# Varying a nanobody against an LprI-like protein

The target was a Roseobacteraceae protein containing a lysozyme inhibitor LprI-like N-terminal domain. The sequence shown may be one domain of the full protein.

Target sequence: MRLVCMFALLAATAPSWAAAQSFPCRSEATQMELTQCAYEDWQAADAELNRAWKIVKPKADRRGQGQGLLQAQRAWLQFRDATCDAERNQYEGGTIAPMIGFACLARVTRTRTQELWQYDY

Starting nanobody, 121 residues: EVQLVESGGGLVQAGGFLRLSCELRGSSFLYTIPAWFRQAPGKEREFVAGMGYNAYYGEFVKGRFTISRDNAKSTVYLQMSSLKPEDTAIYFCARIATVTGIDDEDWADYWGRGTQVTVSS

The site lay across the target's helices and mixed polar and greasy surfaces. Asp46 and Asn50 offered hydrogen bonds, Trp53 and Leu77 offered hydrophobic packing, and another patch surrounded Cys84, Gly101 and Leu105. Numbering is sequential along each chain and follows no antibody scheme.

The starting nanobody used all three of its binding loops. Its Tyr31, in CDR1, rested on the target's Cys84 patch, and its Tyr53, in CDR2, met target Tyr39. CDR3 reached target Asp46 and Asn50 and laid its own Trp107 against target Trp53 and Leu77.

All structures and outcomes here were computed rather than measured, with each binding change reflecting how a structure prediction model rated the variant's interface.

## 1. L30M

The CDR1 substitution L30M left the prediction about level. Binder Leu30 only grazed target Arg88, and methionine found no steady partner. One hydrophobic side chain had replaced another at the fringe of the interface, and the starting design remained the current lead.

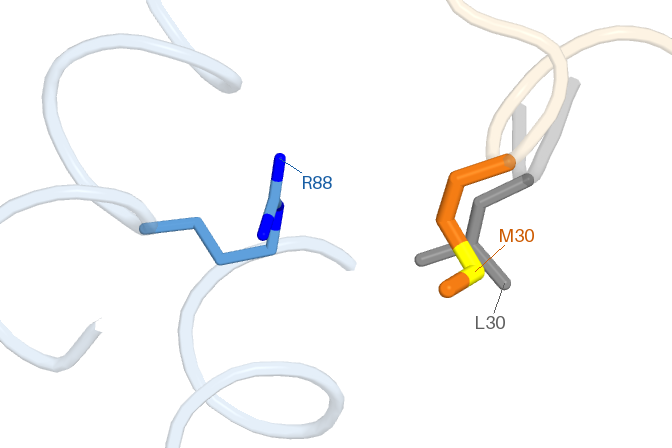
L30M beside target Arg88, with the old side chain in gray, the new one in orange and target residues in blue. Each close-up shows one of several predicted models, with close polar atoms joined by dashes; the text counts only contacts that most of the models share.

## 2. A97E + D106Q

With A97E + D106Q in CDR3, the modelled interface was about as good as before, and neither substitution was kept. Glu97 formed a salt bridge with target Arg74 and still packed against Leu77, but lacked alanine's backbone hydrogen bond to target Arg80. Gln106 lost the backbone bond that Asp106 had made to target Arg74, and binder Trp107 lost some packing. These losses may have offset the new charge pair.

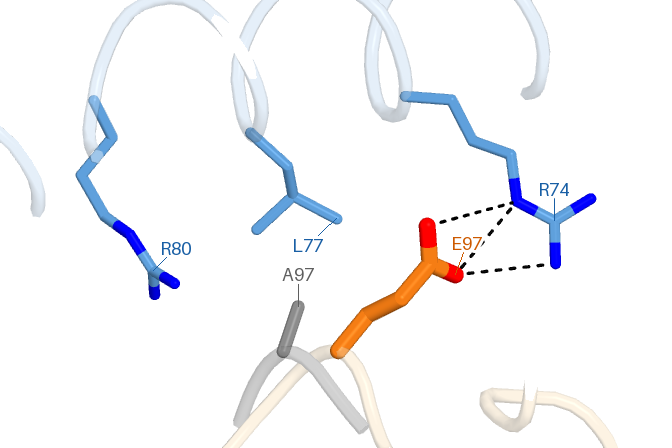
A97E with target Arg74, Leu77 and Arg80.

## 3. Y31F + G101S

Y31F + G101S performed on a par with the current lead in silico and was set aside. Without tyrosine's hydroxyl, binder Phe31 packed against target Arg88 instead of hydrogen bonding to it, while its ring stayed on the same patch. Binder position 101, in CDR3, remained peripheral. Nearby, binder Thr98 gained hydrogen bonds to target Asp46 and Asn50, without a net benefit.

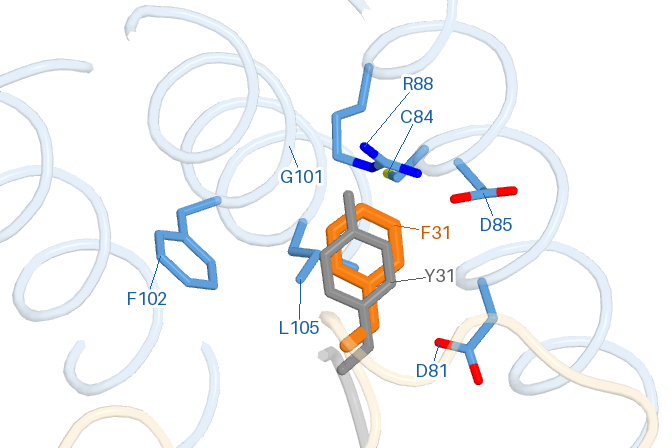
Y31F among target Cys84, Asp85, Arg88, Gly101 and Leu105.

## 4. S28N

S28N made little difference to the prediction and was not retained. Binder Ser28, in CDR1, scarcely reached target Asp85, whereas the longer asparagine hydrogen bonded to it. The bond between binder Tyr31 and target Arg88 disappeared, however, suggesting an even trade.

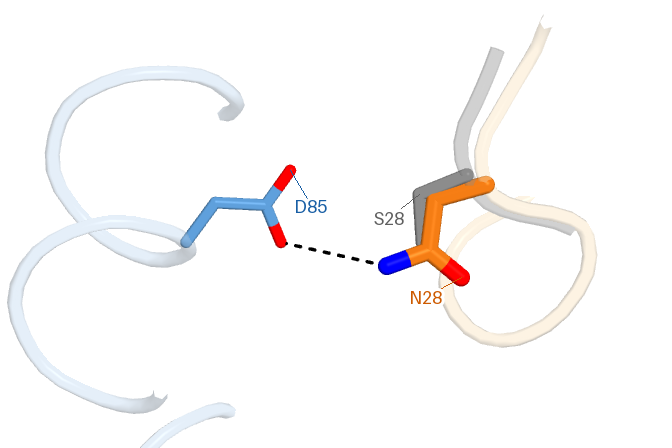
S28N next to target Asp85.

## 5. Y31F + A97G

Y31F + A97G came out ahead in the prediction and became the current lead. Phe31 kept tyrosine's packing and added target Phe102, giving up the hydrogen bond to Arg88. Gly97 lost alanine's contact with target Leu77 but preserved the backbone bond to Arg80.

Elsewhere in CDR3, Thr98 bonded to target Asp46 and Asn50, the Glu105 backbone bonded to target Arg74, and Thr100 lost its bond to target Asn50. Glycine permits backbone shapes that other residues resist, so it may have let the loop settle differently, though this variant alone could not separate the substitutions.

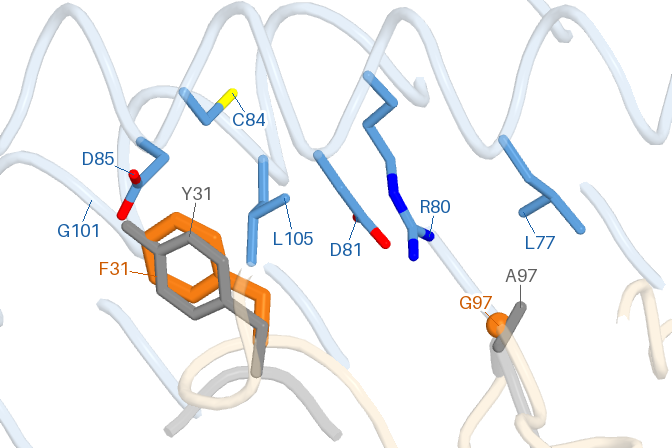
Y31F + A97G with target Leu77, Arg80, Cys84, Asp85 and Leu105.

## 6. R95E + T100D + D109S

The CDR3 combination R95E + T100D + D109S roughly tied with the current lead in silico and was dropped. Replacing the peripheral Arg95 with glutamate put a negative charge near target Asp81. Asp100 kept the backbone bond to target Asp46 but lost threonine's side-chain bond, and binder position 109 stayed marginal. Adding acids near target acids would normally be costly, so the contacts did not explain this tolerance.

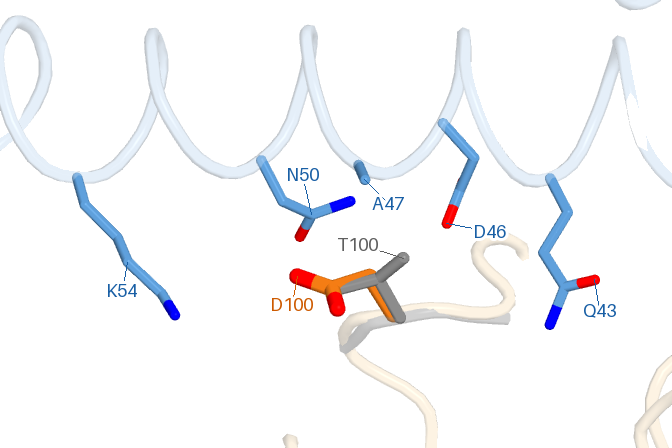
T100D with target Gln43, Asp46, Ala47, Asn50 and Lys54.

## 7. G97D + D106G

The modelled interface deteriorated sharply with G97D + D106G, and the nanobody could no longer be placed reliably. In the current lead, Gly97 and Asp106 made backbone bonds to target Arg80 and Arg74, respectively, and Asp106 also touched target Leu70. Aspartate at 97 might have strained the loop or repelled target Asp81, while glycine at 106 might have loosened CDR3.

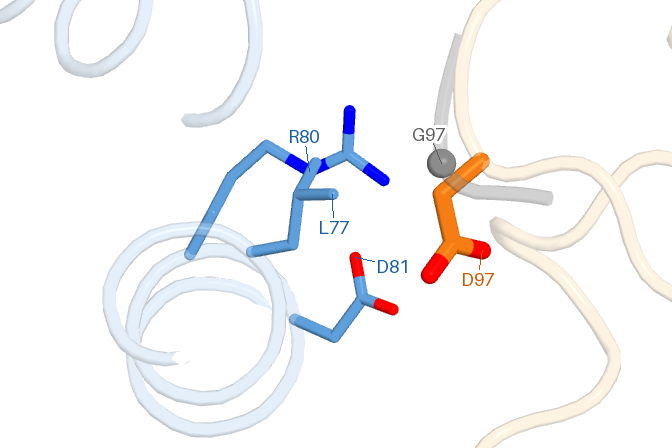
G97D with target Leu77, Arg80 and Asp81.

## 8. F31Y

The reversion F31Y left the prediction essentially unchanged, so Phe31 stayed. Tyrosine covered much the same target patch, touching Asp81 instead of Phe102. Because this variant differed from the starting design only by A97G, it pointed to the glycine as the main source of the gain in variant 5.

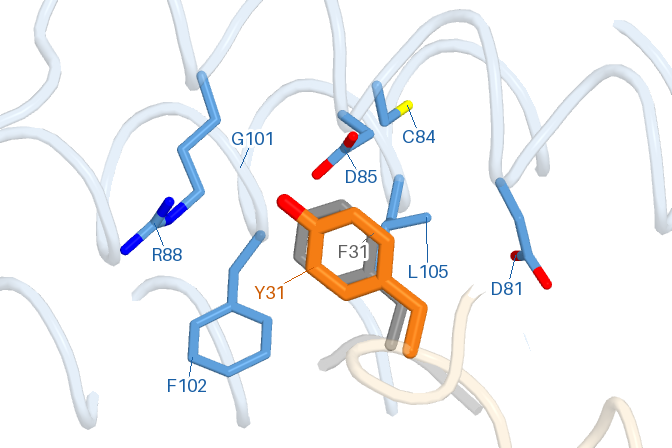
F31Y among target Asp81, Cys84, Asp85, Phe102 and Leu105.

## 9. T98S

T98S outperformed the current lead in silico and was carried forward. Like threonine, serine at this CDR3 position hydrogen bonded to target Asp46 and Asn50. Meanwhile, binder Thr100 went from packing against target Asn50 to hydrogen bonding with it. Removing a methyl group while keeping the hydroxyl plausibly let the loop fit this polar spot more neatly.

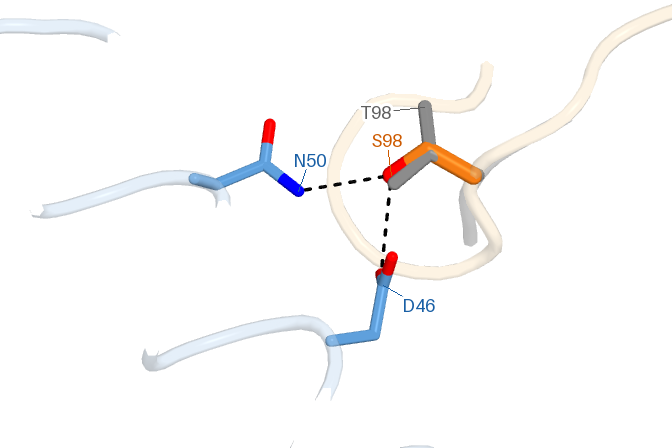
T98S with target Asp46 and Asn50.

## 10. N54S + T100I

N54S + T100I came out behind in the prediction and was discarded. In CDR2, Ser54 lost asparagine's faint contact with target Tyr39. Ile100 kept its packing and its backbone bond to target Asp46, but had no hydroxyl for threonine's side-chain bonds to Asp46 and Asn50. That loss may have outweighed new contacts made by binder Phe31 and Tyr53, although variant 6 had tolerated a different, polar replacement for Thr100.

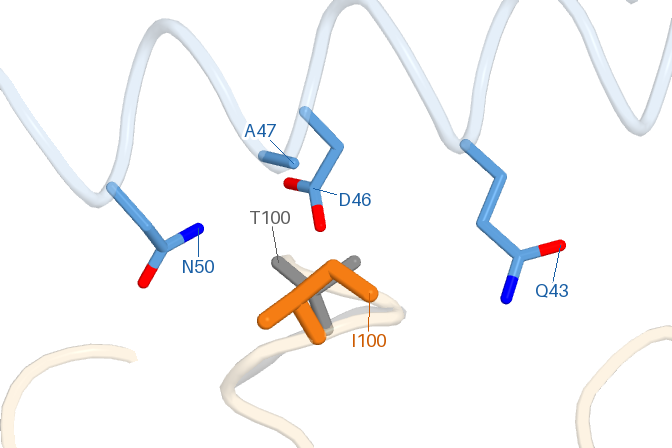
T100I with target Gln43, Asp46, Ala47 and Asn50.

## 11. Y53G + V99P

With Y53G + V99P, the modelled interface improved, and both substitutions joined the current lead. Binder Tyr53 had leaned on target Tyr39 and Phe102, whereas glycine made a backbone bond to Tyr39. Pro99 lost valine's backbone bond to target Asp46, as expected of a residue with no backbone NH, but extended its packing to target Trp42.

In CDR1, Leu30 now reached target Pro98 and Phe102, and binder Phe31 also met Phe102. Removing the bulky tyrosine may have made room for them, while proline may have steadied CDR3.

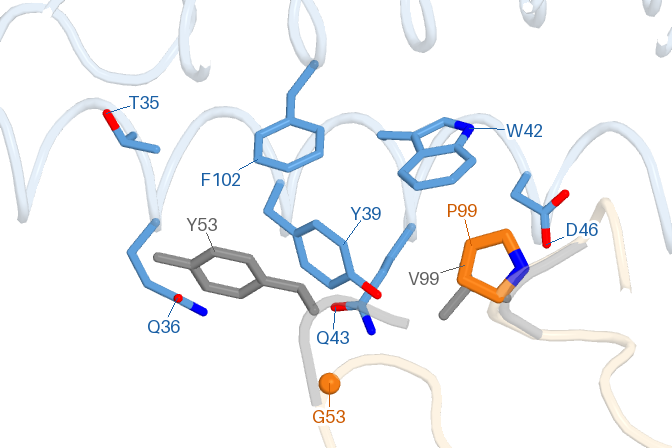
Y53G + V99P with target Tyr39, Trp42, Gln43, Asp46 and Phe102.

## 12. F31Y + A108G + Y110F

F31Y + A108G + Y110F fell far behind in the prediction, yielding no trustworthy bound arrangement. In the current lead, Phe31 covered the target's Cys84 patch, Ala108 brushed target Arg74, and Tyr110 packed against and hydrogen bonded to target Gln78. F31Y had been harmless earlier, which cast suspicion on the CDR3 pair, perhaps through glycine's added flexibility. The surroundings of binder position 31 had since changed, though, so the cause remained open.

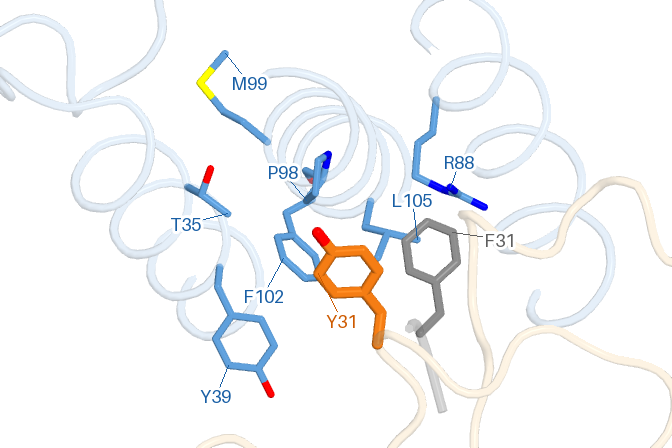
F31Y, with the variant laid onto the earlier design's pose, near target Tyr39, Arg88, Pro98, Phe102 and Leu105.

## 13. G97H + T100L

G97H + T100L underperformed heavily in silico. His97 kept the backbone bond to target Arg80 and even added packing with Leu77 and a hydrogen bond to Asp81. However, binder Arg95 lost its salt bridge to that same Asp81, and binder Leu30 left target Pro98 and Phe102. Leu100 also forfeited threonine's side-chain bonds to target Asp46 and Asn50. Histidine's local gains apparently could not make up for the wider losses.

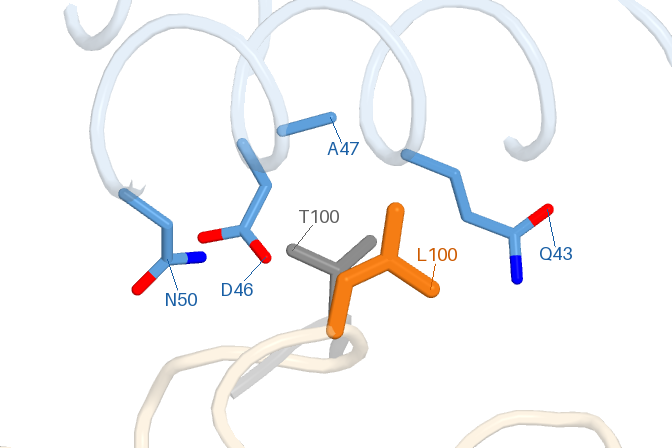
T100L with target Gln43, Asp46, Ala47 and Asn50.

## 14. G101A + D106V

The CDR3 pair G101A + D106V improved the modelled interface and was adopted. Binder Ala101, like glycine before it, only skimmed target Asp46 and Asn50. Val106 retained the backbone bond to target Arg74 but shed aspartate's contacts with Trp53 and Leu70, and binder Trp107 picked up Leu70. Removing a charge beside this hydrophobic surface may have helped, but the contacts gave no clear explanation.

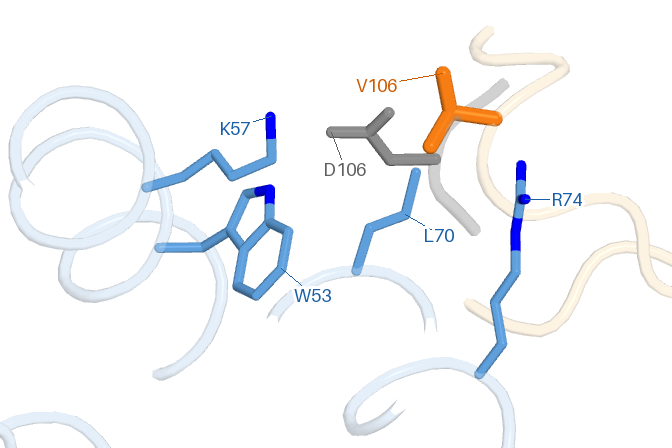
D106V with target Trp53, Lys57, Leu70 and Arg74.

## 15. R95N + P99Y

R95N + P99Y came out far behind in the prediction, with no dependable placement on the target. Binder Arg95 had formed a salt bridge with target Asp81, which neutral asparagine could not reproduce. Binder Pro99 had nestled against target Trp42, Gln43 and Asp46, where tyrosine may have been too large. Either substitution could have been responsible.

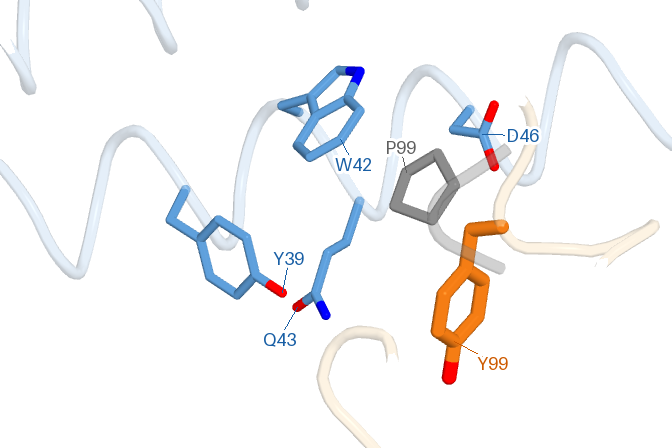
P99Y with target Tyr39, Trp42, Gln43 and Asp46.

## 16. S28R + P99R

With S28R + P99R, the modelled interface deteriorated severely, and the nanobody's position became uncertain. Binder Ser28 had sat loosely by target Asp85 and Arg88, and Pro99 against target Asp46 and its neighbours. Each arginine therefore had an acid nearby, but the long side chain may have crowded position 99 or, at 28, been repelled by target Arg88.

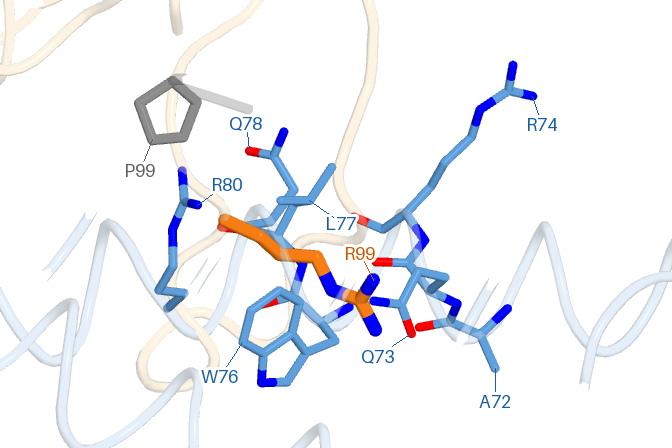
P99R, with the variant laid onto the earlier design's pose, near target Gln73, Arg74, Trp76, Leu77 and Arg80.

## 17. G97L + P99K + T100N

G97L + P99K + T100N underperformed by a wide margin in silico and gave no convincing complex. The replaced CDR3 residues had supplied the backbone bond to target Arg80, packing against target Trp42, and hydrogen bonds to target Asp46 and Asn50. All the replacements were larger, consistent with this stretch having little room to spare.

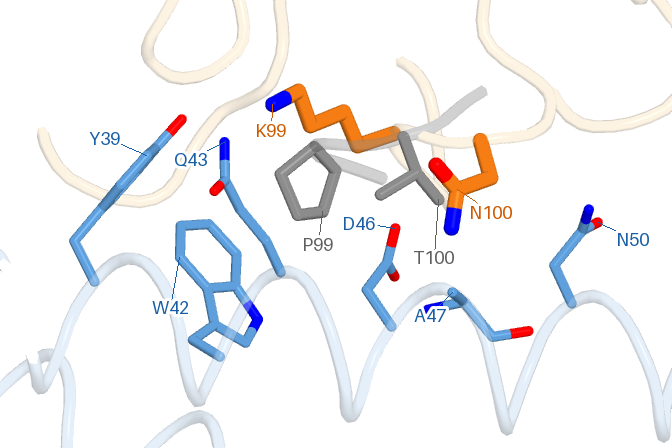
P99K + T100N with target Trp42, Gln43, Asp46 and Asn50.

## 18. S28N + I33T + Y110L

S28N + I33T + Y110L came out ahead in the prediction and became the current lead. Asn28 hydrogen bonded to target Asp85, which serine had hardly reached, and binder Pro99 gained a backbone bond to target Gln43. In CDR1, Thr33 kept only a trace of isoleucine's packing against target Trp42, while Leu110 lost tyrosine's bond to target Gln78. S28N alone had been neutral in variant 4, so the gain may have depended on its companions or on the intervening substitutions.

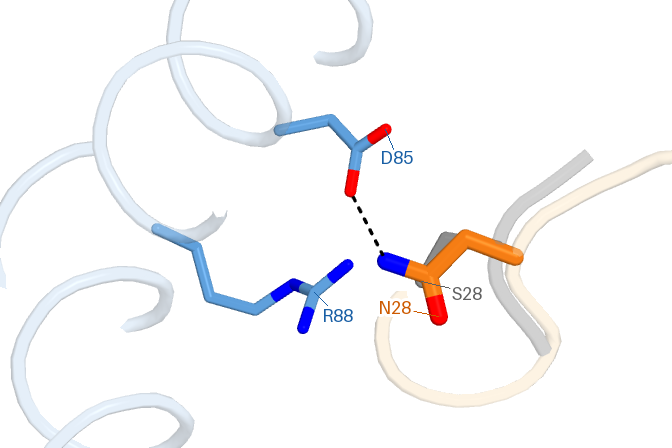
S28N with target Asp85 and Arg88.

## What this target wants from a binder

Variant 18 was the best design overall and came out far ahead of the starting nanobody in the prediction. It carried S28N + Y31F + I33T + Y53G + A97G + T98S + V99P + G101A + D106V + Y110L.

Final sequence: EVQLVESGGGLVQAGGFLRLSCELRGSNFLFTTPAWFRQAPGKEREFVAGMGGNAYYGEFVKGRFTISRDNAKSTVYLQMSSLKPEDTAIYFCARIGSPTAIDDEVWADLWGRGTQVTVSS

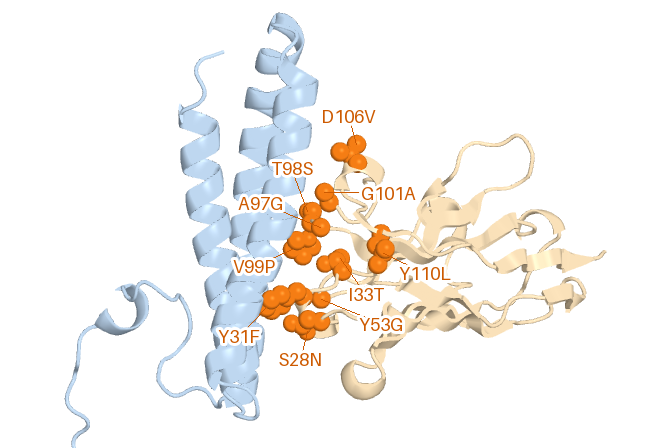
The final complex, with the target in pale blue, the binder in pale orange and side chains that differ from the start as orange spheres.

The predictions favored a compact CDR3 stretch at binder positions 97 to 100. That meant glycine at 97, with its backbone bonded to target Arg80, and small hydroxyl side chains at 98 and 100 for target Asp46 and Asn50. Between them, proline at 99 fitted against target Trp42 and Gln43.

The favored designs also covered the greasy patches. Binder Trp107, which was never varied, lay against target Trp53, Leu70 and Leu77. An aromatic ring at binder position 31 covered the target's Cys84 patch, with phenylalanine and tyrosine about equal when compared directly. Binder Leu30 met target Pro98 and Phe102, while Asn28 added a polar contact to target Asp85. Binder positions 53 and 106 bonded through their backbones and did well as glycine and valine.

The predictions argued against large or charged residues at binder positions 97 and 99, and against hydrophobic replacements for Thr100. Those warnings all came from combined substitutions, so they describe recurring patterns rather than isolated effects.